# Reading a Helical Binder for Arsenate Reductase, Swap by Swap

The target is arsenate reductase from *Uliginosibacterium* sp., possibly a single domain of it. Enzymes of this name convert arsenate to arsenite. The binder is a 93-residue helical minibinder. Every structure and every verdict on binding here is computed, not measured in a lab.

Target sequence: MAMTTIYGIKNCDTMRKAFSWLDARRQSYTFIDFKKSPPSRQLLEEWLGRASWQQLINSKGTTWRKLPESDKLGLNSESACQLMLAHPSLIKRPILASGKAFVIGFDQAAYLSIFGDEDA

Starting binder sequence: NELEDMTEEEKEILREFKRRGYDMVYRMMIAFVREAKKMLREGKSPEDVRKLREKAVLKLGWYLRSNKYARPNEREAIEAIKRLFDLVLKAAQ

Backbone model:
Amino acid sequence: MAMTTIYGIKNCDTMRKAFSWLDARRQSYTFIDFKKSPPSRQLLEEWLGRASWQQLINSKGTTWRKLPESDKLGLNSESACQLMLAHPSLIKRPILASGKAFVIGFDQAAYLSIFGDEDA
Amino acid sequence: NELEDMTEEEKEILREFKRRGYDMVYRMMIAFVREAKKMLREGKSPEDVRKLREKAVLKLGWYLRSNKYARPNEREAIEAIKRLFDLVLKAAQ
Repeated sequence: MAMTTIYGIKNCDTMRKAFSWLDARRQSYTFIDFKKSPPSRQLLEEWLGRASWQQLINSKGTTWRKLPESDKLGLNSESACQLMLAHPSLIKRPILASGKAFVIGFDQAAYLSIFGDEDA
Repeated sequence: NELEDMTEEEKEILREFKRRGYDMVYRMMIAFVREAKKMLREGKSPEDVRKLREKAVLKLGWYLRSNKYARPNEREAIEAIKRLFDLVLKAAQ
């Protein structure tokens, strides 16, 4: 039985939808709140091995818009990692890790593929 | 004029990178110079600006080493941004 970890920010509509979806299917999971337990460099490096920084960073939110232009230009994996360490709220949520599965955002088709139907 | 807020010495350095087609490095340098000038206008110390310079050097290095289409030479870019920061700090005296 694979351990399922879901990362994000607790008081977010998308997170609540993901929790409700998993609960309805009686899935066991650990939730890690970015505000209480910001991702370590090691964890972010693991994620960057599995997805691009463009997939991980939310470039449409207020935190991104408030960044100095010097922070946004010329990004790559290393500078994006530094940016996510400094501003965990930039990270798209939820992040789901379950066995080999790694899903960015609440992608219901991906969740269904991993966990199956509600009555399962 | 995108360089309206720059001194003639700063423009000389920046225009060379623009002329040679180093657009991303040029934009990054402008952004860091503007941030340094903003910090000084807001009363931040020269030491705070030097920390920003260190950040700029690291970020330019990461960009140039990781982007297979990146130009110019890393040493050239690092020398230029350090010179730009020296000019900003000199002008604030």

The site on the target mixes short helical stretches (E69 to D71, then E78, S79, Q82 and L83) with loop residues P68 and L73 to N76. It offers greasy spots such as L73, small polar groups such as S70 and N76, and acids at E69, D71 and E78.

Two binder helices cover it. On helix 2, M24, R27 and M28 rest on the target's L73, with both methionines also touching G74. A31 sits against E69 and S70, F32 against S70, and E35 touches P68 and hydrogen-bonds to S70. On helix 3, K55 forms a salt bridge with D71, and the K59 side chain hydrogen-bonds to the backbone of S70, D71 and L73. W62 covers E78, S79 and Q82 while its own backbone hydrogen-bonds to N76. Y63 touches G74, and S66 hydrogen-bonds to N76.

Each mutant below starts from the best design so far, the parent.

## 1. F32H + E35A + K55R + W62F

Note: this four-swap mutant is expected to weaken the complex with the target, and by a wide margin. The parent stays. The model finds no trustworthy placement for the mutant, so there are no new contacts to read. In the parent, E35 hydrogen-bonds to the target's S70 and W62 spans E78, S79 and Q82. Alanine cannot make that side-chain hydrogen bond and phenylalanine is smaller than tryptophan, which may contribute, but the four swaps are not separated.

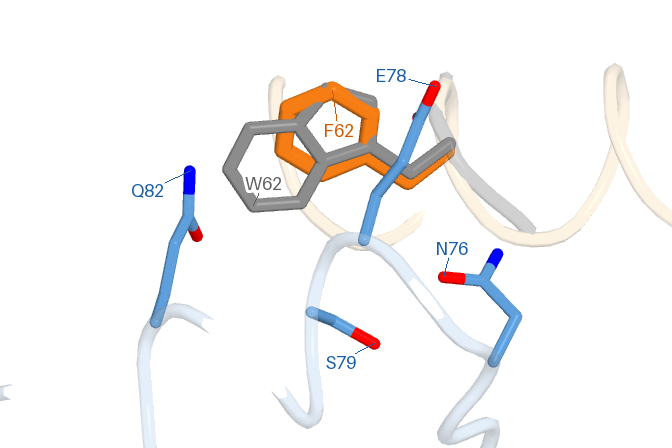
Close-up of W62F, with the old side chain in gray, the new one in orange and target residues N76, E78, S79 and Q82 in blue. Dashes in these pictures mark polar contacts in a single prediction; the description keeps to bonds found in a majority of the models.

## 2. F32H + K55R + A56G + S66D

Here four helix swaps are examined together, and predicted binding to the target is enhanced by them. All four carry forward into a new parent. H32 still touches the target's S70, and D66 keeps the hydrogen bond to N76 that S66 had, though its negative charge now lies close to E78. R55 has no steady contact, so the salt bridge to D71 is gone; A56 had no contact to lose. M24 also lets go of G74, and E35 loses its hydrogen bond to S70. The contact list does not explain the gain.

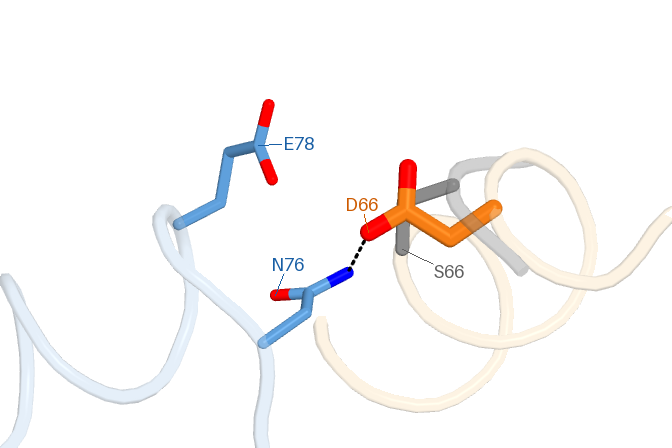
Close-up of S66D beside target residues N76 and E78.

## 3. M24F + K59R

Engineered into the parent, this pair loosens predicted binding to the target badly, and neither swap is kept. F24 touches the target's L73 and also G74. R59 gains a salt bridge with D71, but its side chain keeps only one of K59's three backbone hydrogen bonds, the one to D71. Elsewhere, M28 loses L73 and G74, and W62 loses its backbone hydrogen bond to N76. Both new side chains are bulkier than the old, so they may be displacing their neighbors.

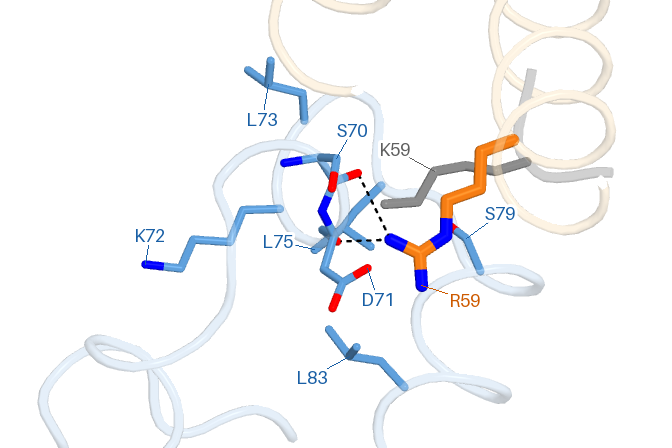
Close-up of K59R among target residues S70, D71, K72, L73, L75, S79 and L83.

## 4. E35L + D66Y

Predicted binding by this double mutant trails that of the parent by a long way, so the parent holds. E35 touches the target's P68, and D66 hydrogen-bonds to N76 while sitting near the like-charged E78. No reliable pose emerges for the mutant. Removing the acid near E78 might sound helpful, but tyrosine is far larger than aspartate and may not fit beside N76. E35L could equally be at fault.

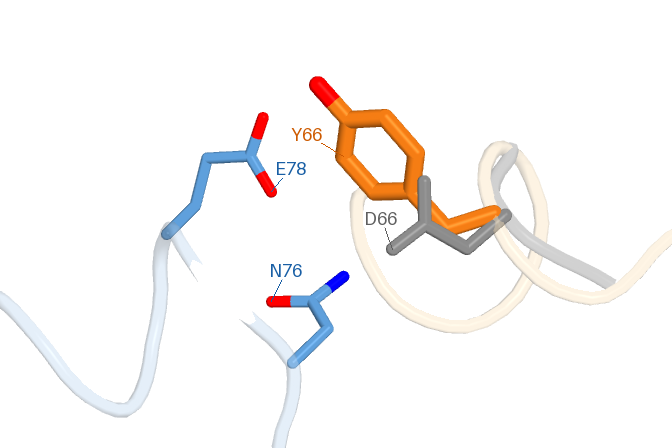
Close-up of D66Y laid onto the parent's pose, with target residues N76 and E78.

## 5. R27N + M28L + W62D + D66E

Flag on this quadruple mutant: a large affinity loss is predicted, and nothing is carried forward. The parent's R27 and M28 cover the target's L73, W62 lies over E78, S79 and Q82, and D66 holds N76. The mutant's own contacts cannot be read with any confidence. W62D is the harshest change on paper, since it trades a broad aromatic surface for a negative charge next to the acidic E78. That is a plausible reason, not an isolated one.

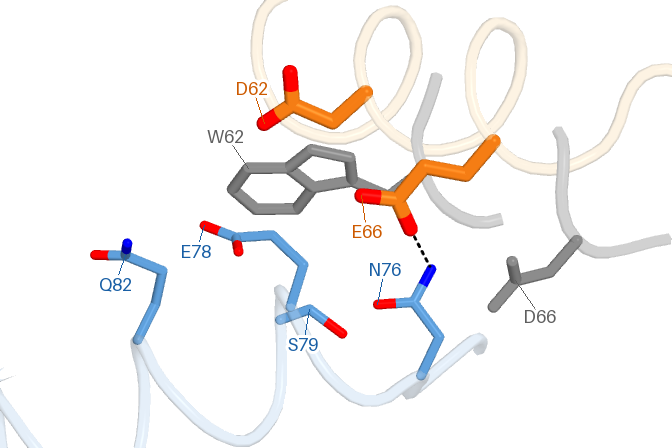
Close-up of W62D and D66E near target residues N76, E78, S79 and Q82.

## 6. M24V + M28I + A31Y + W62S

Note: this combination is expected to weaken the complex with the target severely, and the parent remains. M24 and M28 lie on the target's L73, A31 fits against E69 and S70, and W62 covers E78, S79 and Q82. The mutant settles into no dependable arrangement. Serine is much smaller than tryptophan and tyrosine much larger than alanine, so the mutant may lose coverage in one place and crowd the target in another.

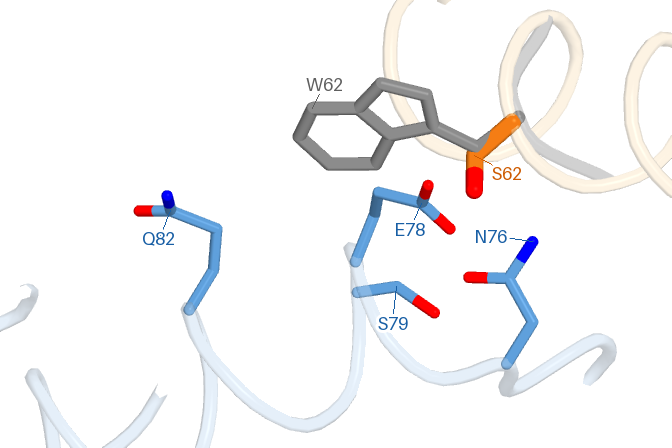
Close-up of W62S laid onto the parent's pose, with target residues N76, E78, S79 and Q82.

## 7. M24Q + H32S

Here two helix 2 swaps are examined, and predicted binding to the target is strongly diminished by them. The parent is unchanged. Its M24 rests on the target's L73 and its H32 on S70; neither contact can be traced in the mutant, whose pose is uncertain. Glutamine is close to methionine in size but polar, which probably suits greasy L73 less well. H32S also shrinks the side chain facing S70, so the blame may be shared.

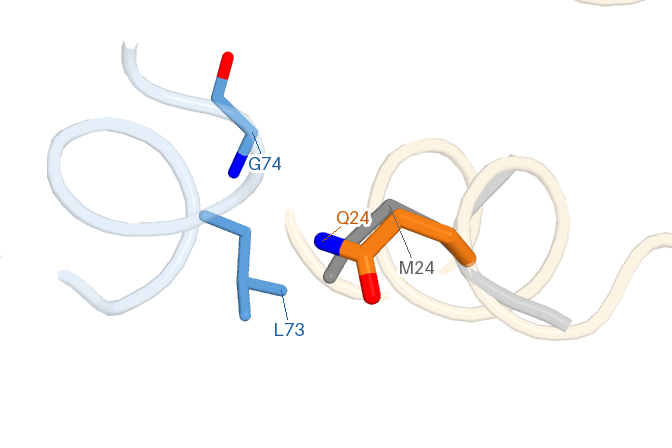
Close-up of M24Q laid onto the parent's pose, with target residues L73 and G74.

## 8. M24K + D66Y

Engineered into the parent, this pair greatly loosens predicted binding to the target, and both swaps are dropped. M24 meets the target's L73, while D66 hydrogen-bonds to N76. Again the model offers no placement worth interpreting. Lysine brings a positive charge to a spot where methionine met a leucine, a likely mismatch. D66Y also featured in an earlier losing pair, but it has not been tried alone.

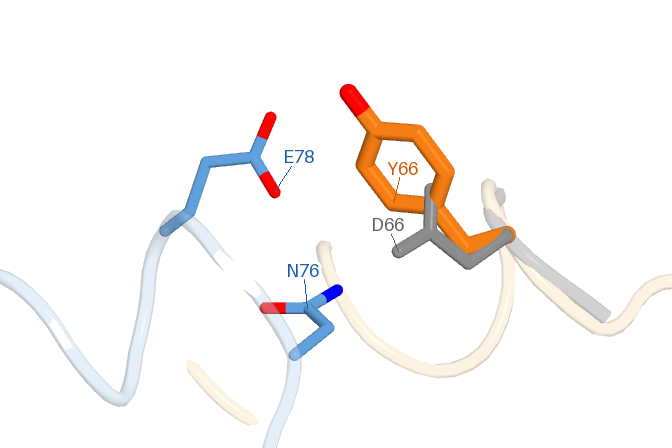
Close-up of D66Y laid onto the parent's pose, with target residues N76 and E78.

## 9. A31R + Y63F

Predicted binding by this mutant falls far short of the parent's, which stays in place. A31 nestles against the target's E69 and S70, and Y63 touches G74. The mutant's pose is too uncertain to show what replaces those contacts. Arginine could in principle attract E69, but it is much larger than alanine and may not fit in so close a spot. Y63F is a milder change, removing only a hydroxyl, though its share is unknown.

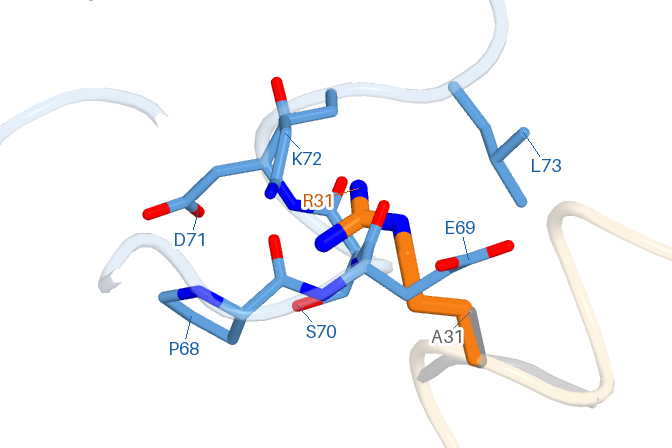
Close-up of A31R laid onto the parent's pose, with target residues P68, E69, S70, D71, K72 and L73.

## 10. L52I + K59P + Y63H + D66Q

Flag on this helix 3 quadruple: a large loss of affinity is predicted, and the parent stands. L52 only grazes the target's S70, but K59 hydrogen-bonds to the backbone of S70, D71 and L73, Y63 meets G74, and D66 holds N76. No convincing pose is found. Proline tends to break helices and cannot replace lysine's side-chain hydrogen bonds, so K59P is a strong suspect among the four.

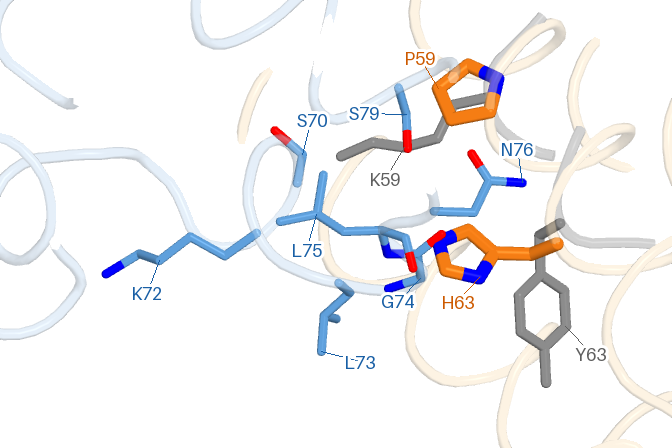
Close-up of K59P and Y63H laid onto the parent's pose, with target residues S70, K72, L73, G74, L75, N76 and S79.

## 11. R27L + M28L + W62Y + D66V

Note: these four swaps are expected to weaken the complex with the target heavily, and none is kept. R27 and M28 sit on the target's L73, W62 spreads across E78, S79 and Q82, and D66 hydrogen-bonds to N76. The fate of those contacts is unclear, because the mutant's placement is unreliable. Valine's side chain cannot hydrogen-bond to N76, and tyrosine is smaller than tryptophan; either could matter.

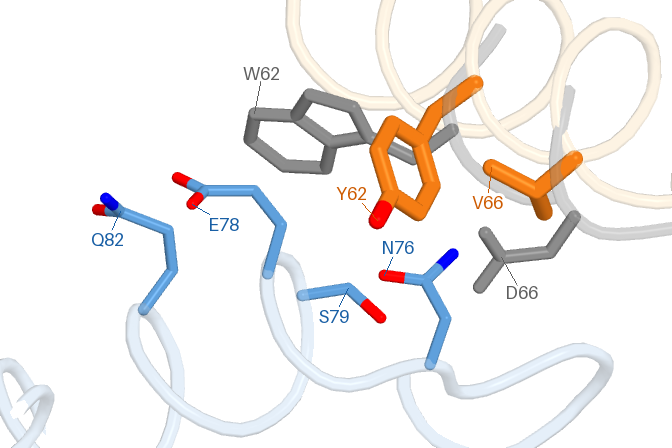
Close-up of W62Y and D66V near target residues N76, E78, S79 and Q82.

## 12. H32F + V57A

Here H32F, which restores the starting residue, is examined with V57A, and predicted binding to the target is about the same as before. The parent keeps H32 and V57. F32 touches the target's S70 just as H32 does, and position 57 has no steady contact with either residue. An aromatic ring at 32 may be enough for this shallow contact, whether or not it carries nitrogens.

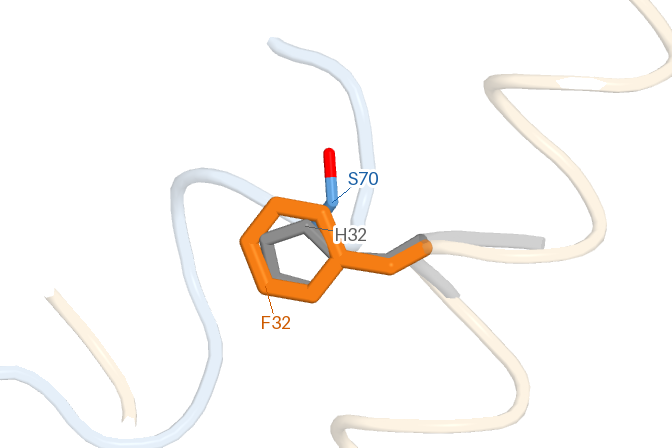
Close-up of H32F beside target residue S70.

## 13. R27V + E35Q

Engineered into the parent, this pair markedly loosens predicted binding to the target, and the parent is retained. Q35 still touches the target's P68, as E35 did. V27, however, only grazes L73, where R27 made firm contact, and M24 loses its hold on L73 too. Valine is much shorter than arginine, so it may leave L73 poorly covered.

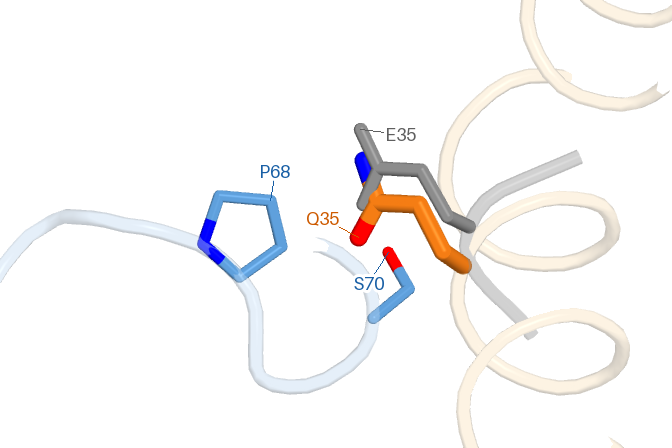
Close-up of E35Q near target residues P68 and S70.

## 14. K59F + K68G

Predicted binding by this mutant surpasses that of the parent, so both swaps carry forward. K59's hydrogen bonds to the target's S70, D71 and L73 backbone disappear. In their place, F59 lies against D71, L75, S79, Q82 and L83. M24 touches G74 again, and R55 forms a salt bridge with D71. K68G is in a loop without steady target contact. A greasy aromatic ring plausibly suits L75 and L83 better than a charged lysine does.

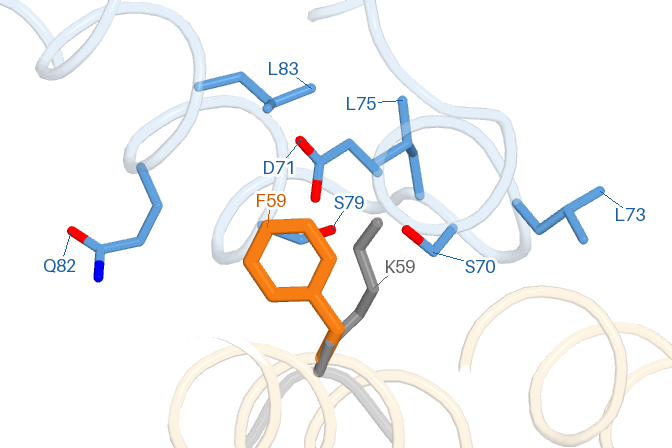
Close-up of K59F among target residues S70, D71, L73, L75, S79, Q82 and L83.

## 15. E35Q + L58M + F59Y + Y63R

Flag on this quadruple mutant: a large affinity loss is predicted, and the parent is kept. E35 touches the target's P68, F59 covers the patch around L75 and L83, and Y63 meets G74; L58 has no steady contact. The mutant yields no firm pose. F59Y adds a polar hydroxyl to a ring lying against greasy residues, and Y63R swaps an aromatic for a charge. Either might hurt, and the result does not say which.

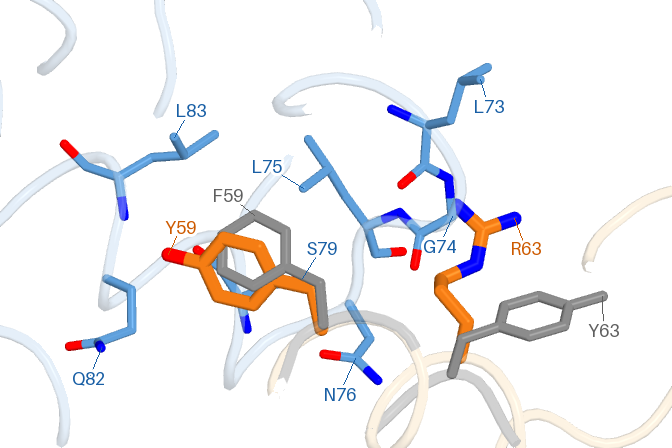
Close-up of F59Y and Y63R laid onto the parent's pose, with target residues L73, G74, L75, N76, S79, Q82 and L83.

## 16. H32S + R55N + F59W + W62K

Note: this mutant is expected to weaken the complex with the target by a large margin, and the parent survives. In it, H32 touches the target's S70, R55 pairs with D71, F59 covers L75 and L83, and W62 lies over E78, S79 and Q82. None of this can be followed into the mutant's uncertain pose. Asparagine has no charge to pair with D71, and lysine lacks tryptophan's aromatic surface, so several contacts may suffer at once.

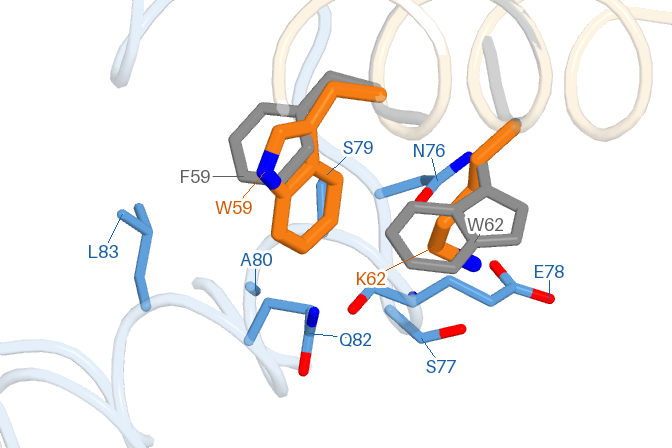
Close-up of F59W and W62K laid onto the parent's pose, with target residues N76, S77, E78, S79, A80, Q82 and L83.

## 17. E35D + D66N

Here two conservative swaps are examined, and predicted binding to the target is diminished by them, plainly but not drastically. The parent stays. D35 keeps P68 and gains hydrogen bonds to both the side chain and backbone of the target's S70. N66 still touches N76 and adds a hydrogen bond to E78. The one listed loss is F59's contact with L75. The contacts alone do not explain why the mutant does worse.

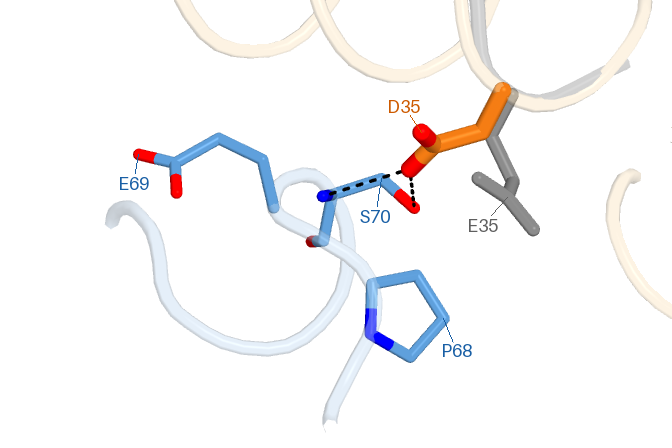
Close-up of E35D near target residues P68, E69 and S70.

## 18. E35N + R55Y + Y63V + D66N

Engineered into the parent, these four swaps sharply loosen predicted binding to the target, and all are discarded. E35 touches the target's P68, R55 makes the salt bridge with D71, Y63 meets G74 and D66 rests on N76. The mutant's pose is not dependable. Tyrosine lacks the positive charge that pairs with D71, and valine is much smaller than tyrosine, so both are reasonable suspects.

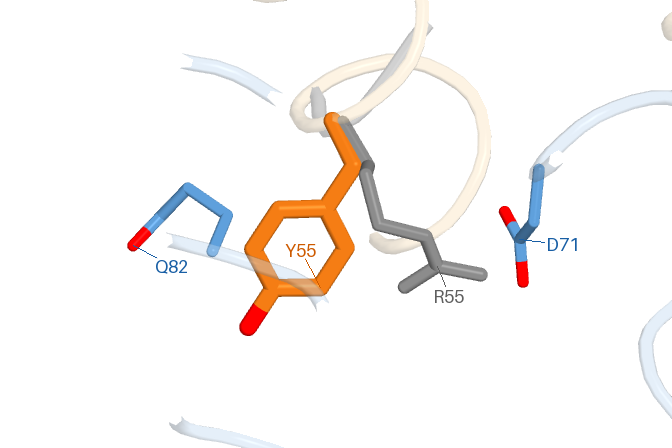
Close-up of R55Y laid onto the parent's pose, with target residues D71 and Q82.

## 19. E4A + I81L

Predicted binding by this mutant resembles that of the parent, which remains the best. E4 is in a loop and I81 on helix 4, and neither has steady contact with the target before or after the swap. With the interface untouched, little change is what one would expect.

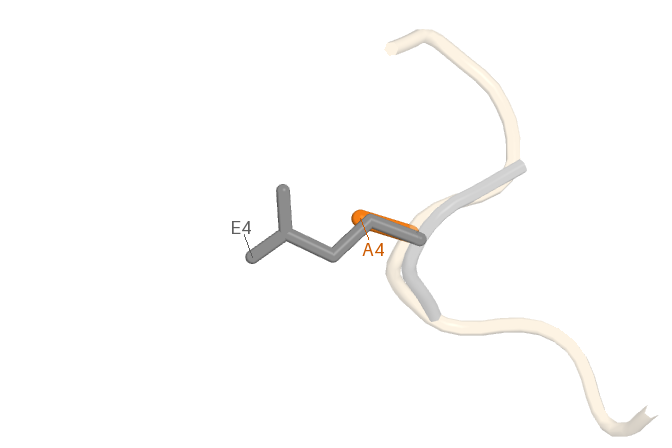
Close-up of E4A, with no target residue close enough to be drawn.

## The final design

The best design is the parent from mutant 14. It carries F32H, K55R, A56G, K59F, S66D and K68G, and is predicted to bind better than the start.

Final binder sequence: NELEDMTEEEKEILREFKRRGYDMVYRMMIAHVREAKKMLREGKSPEDVRKLRERGVLFLGWYLRDNGYARPNEREAIEAIKRLFDLVLKAAQ

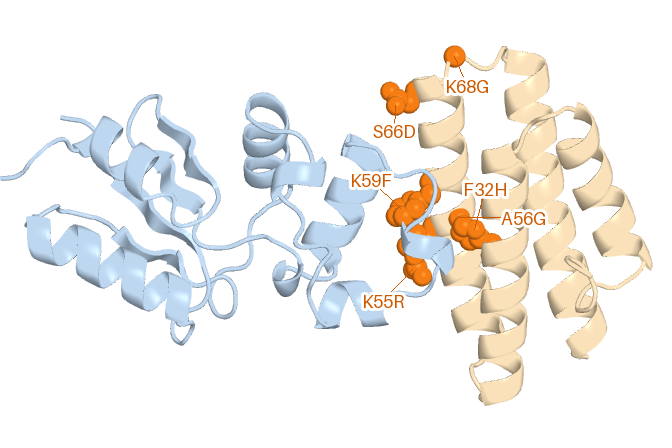
The whole final complex, with the target in pale blue, the binder in pale orange and the side chains that differ from the start as orange spheres.

## What this target wants from a binder

The predictions favor a greasy contact on the target's L73 and G74, supplied by M24 and M28, with the long R27 beside them. Every replacement tried at these three positions sits in a losing mutant, though always with other swaps. Nearby, A31 is best kept small, since tyrosine and arginine both appear in heavy losses. Position 32 accepts histidine or phenylalanine about equally against S70. E35 is best left alone: even aspartate, which gains hydrogen bonds, comes in a weaker pair.

On helix 3, position 59 favors phenylalanine against L75 and L83. Arginine and proline fail there in the earlier parent, as do tyrosine and tryptophan in the later one, all in combinations. W62 and Y63 look worth keeping, as no mutant that changes either one wins. At 55, a positive charge suits D71, although one improvement came while that salt bridge was absent. At 66, aspartate works beside N76 despite the nearby E78, and no replacement for it has helped.

The main things to avoid are polar or charged side chains facing L73, a negative charge in place of W62, bulk at A31 and proline within helix 3. Most of these warnings come from grouped swaps, so they are strong hints, not isolated effects.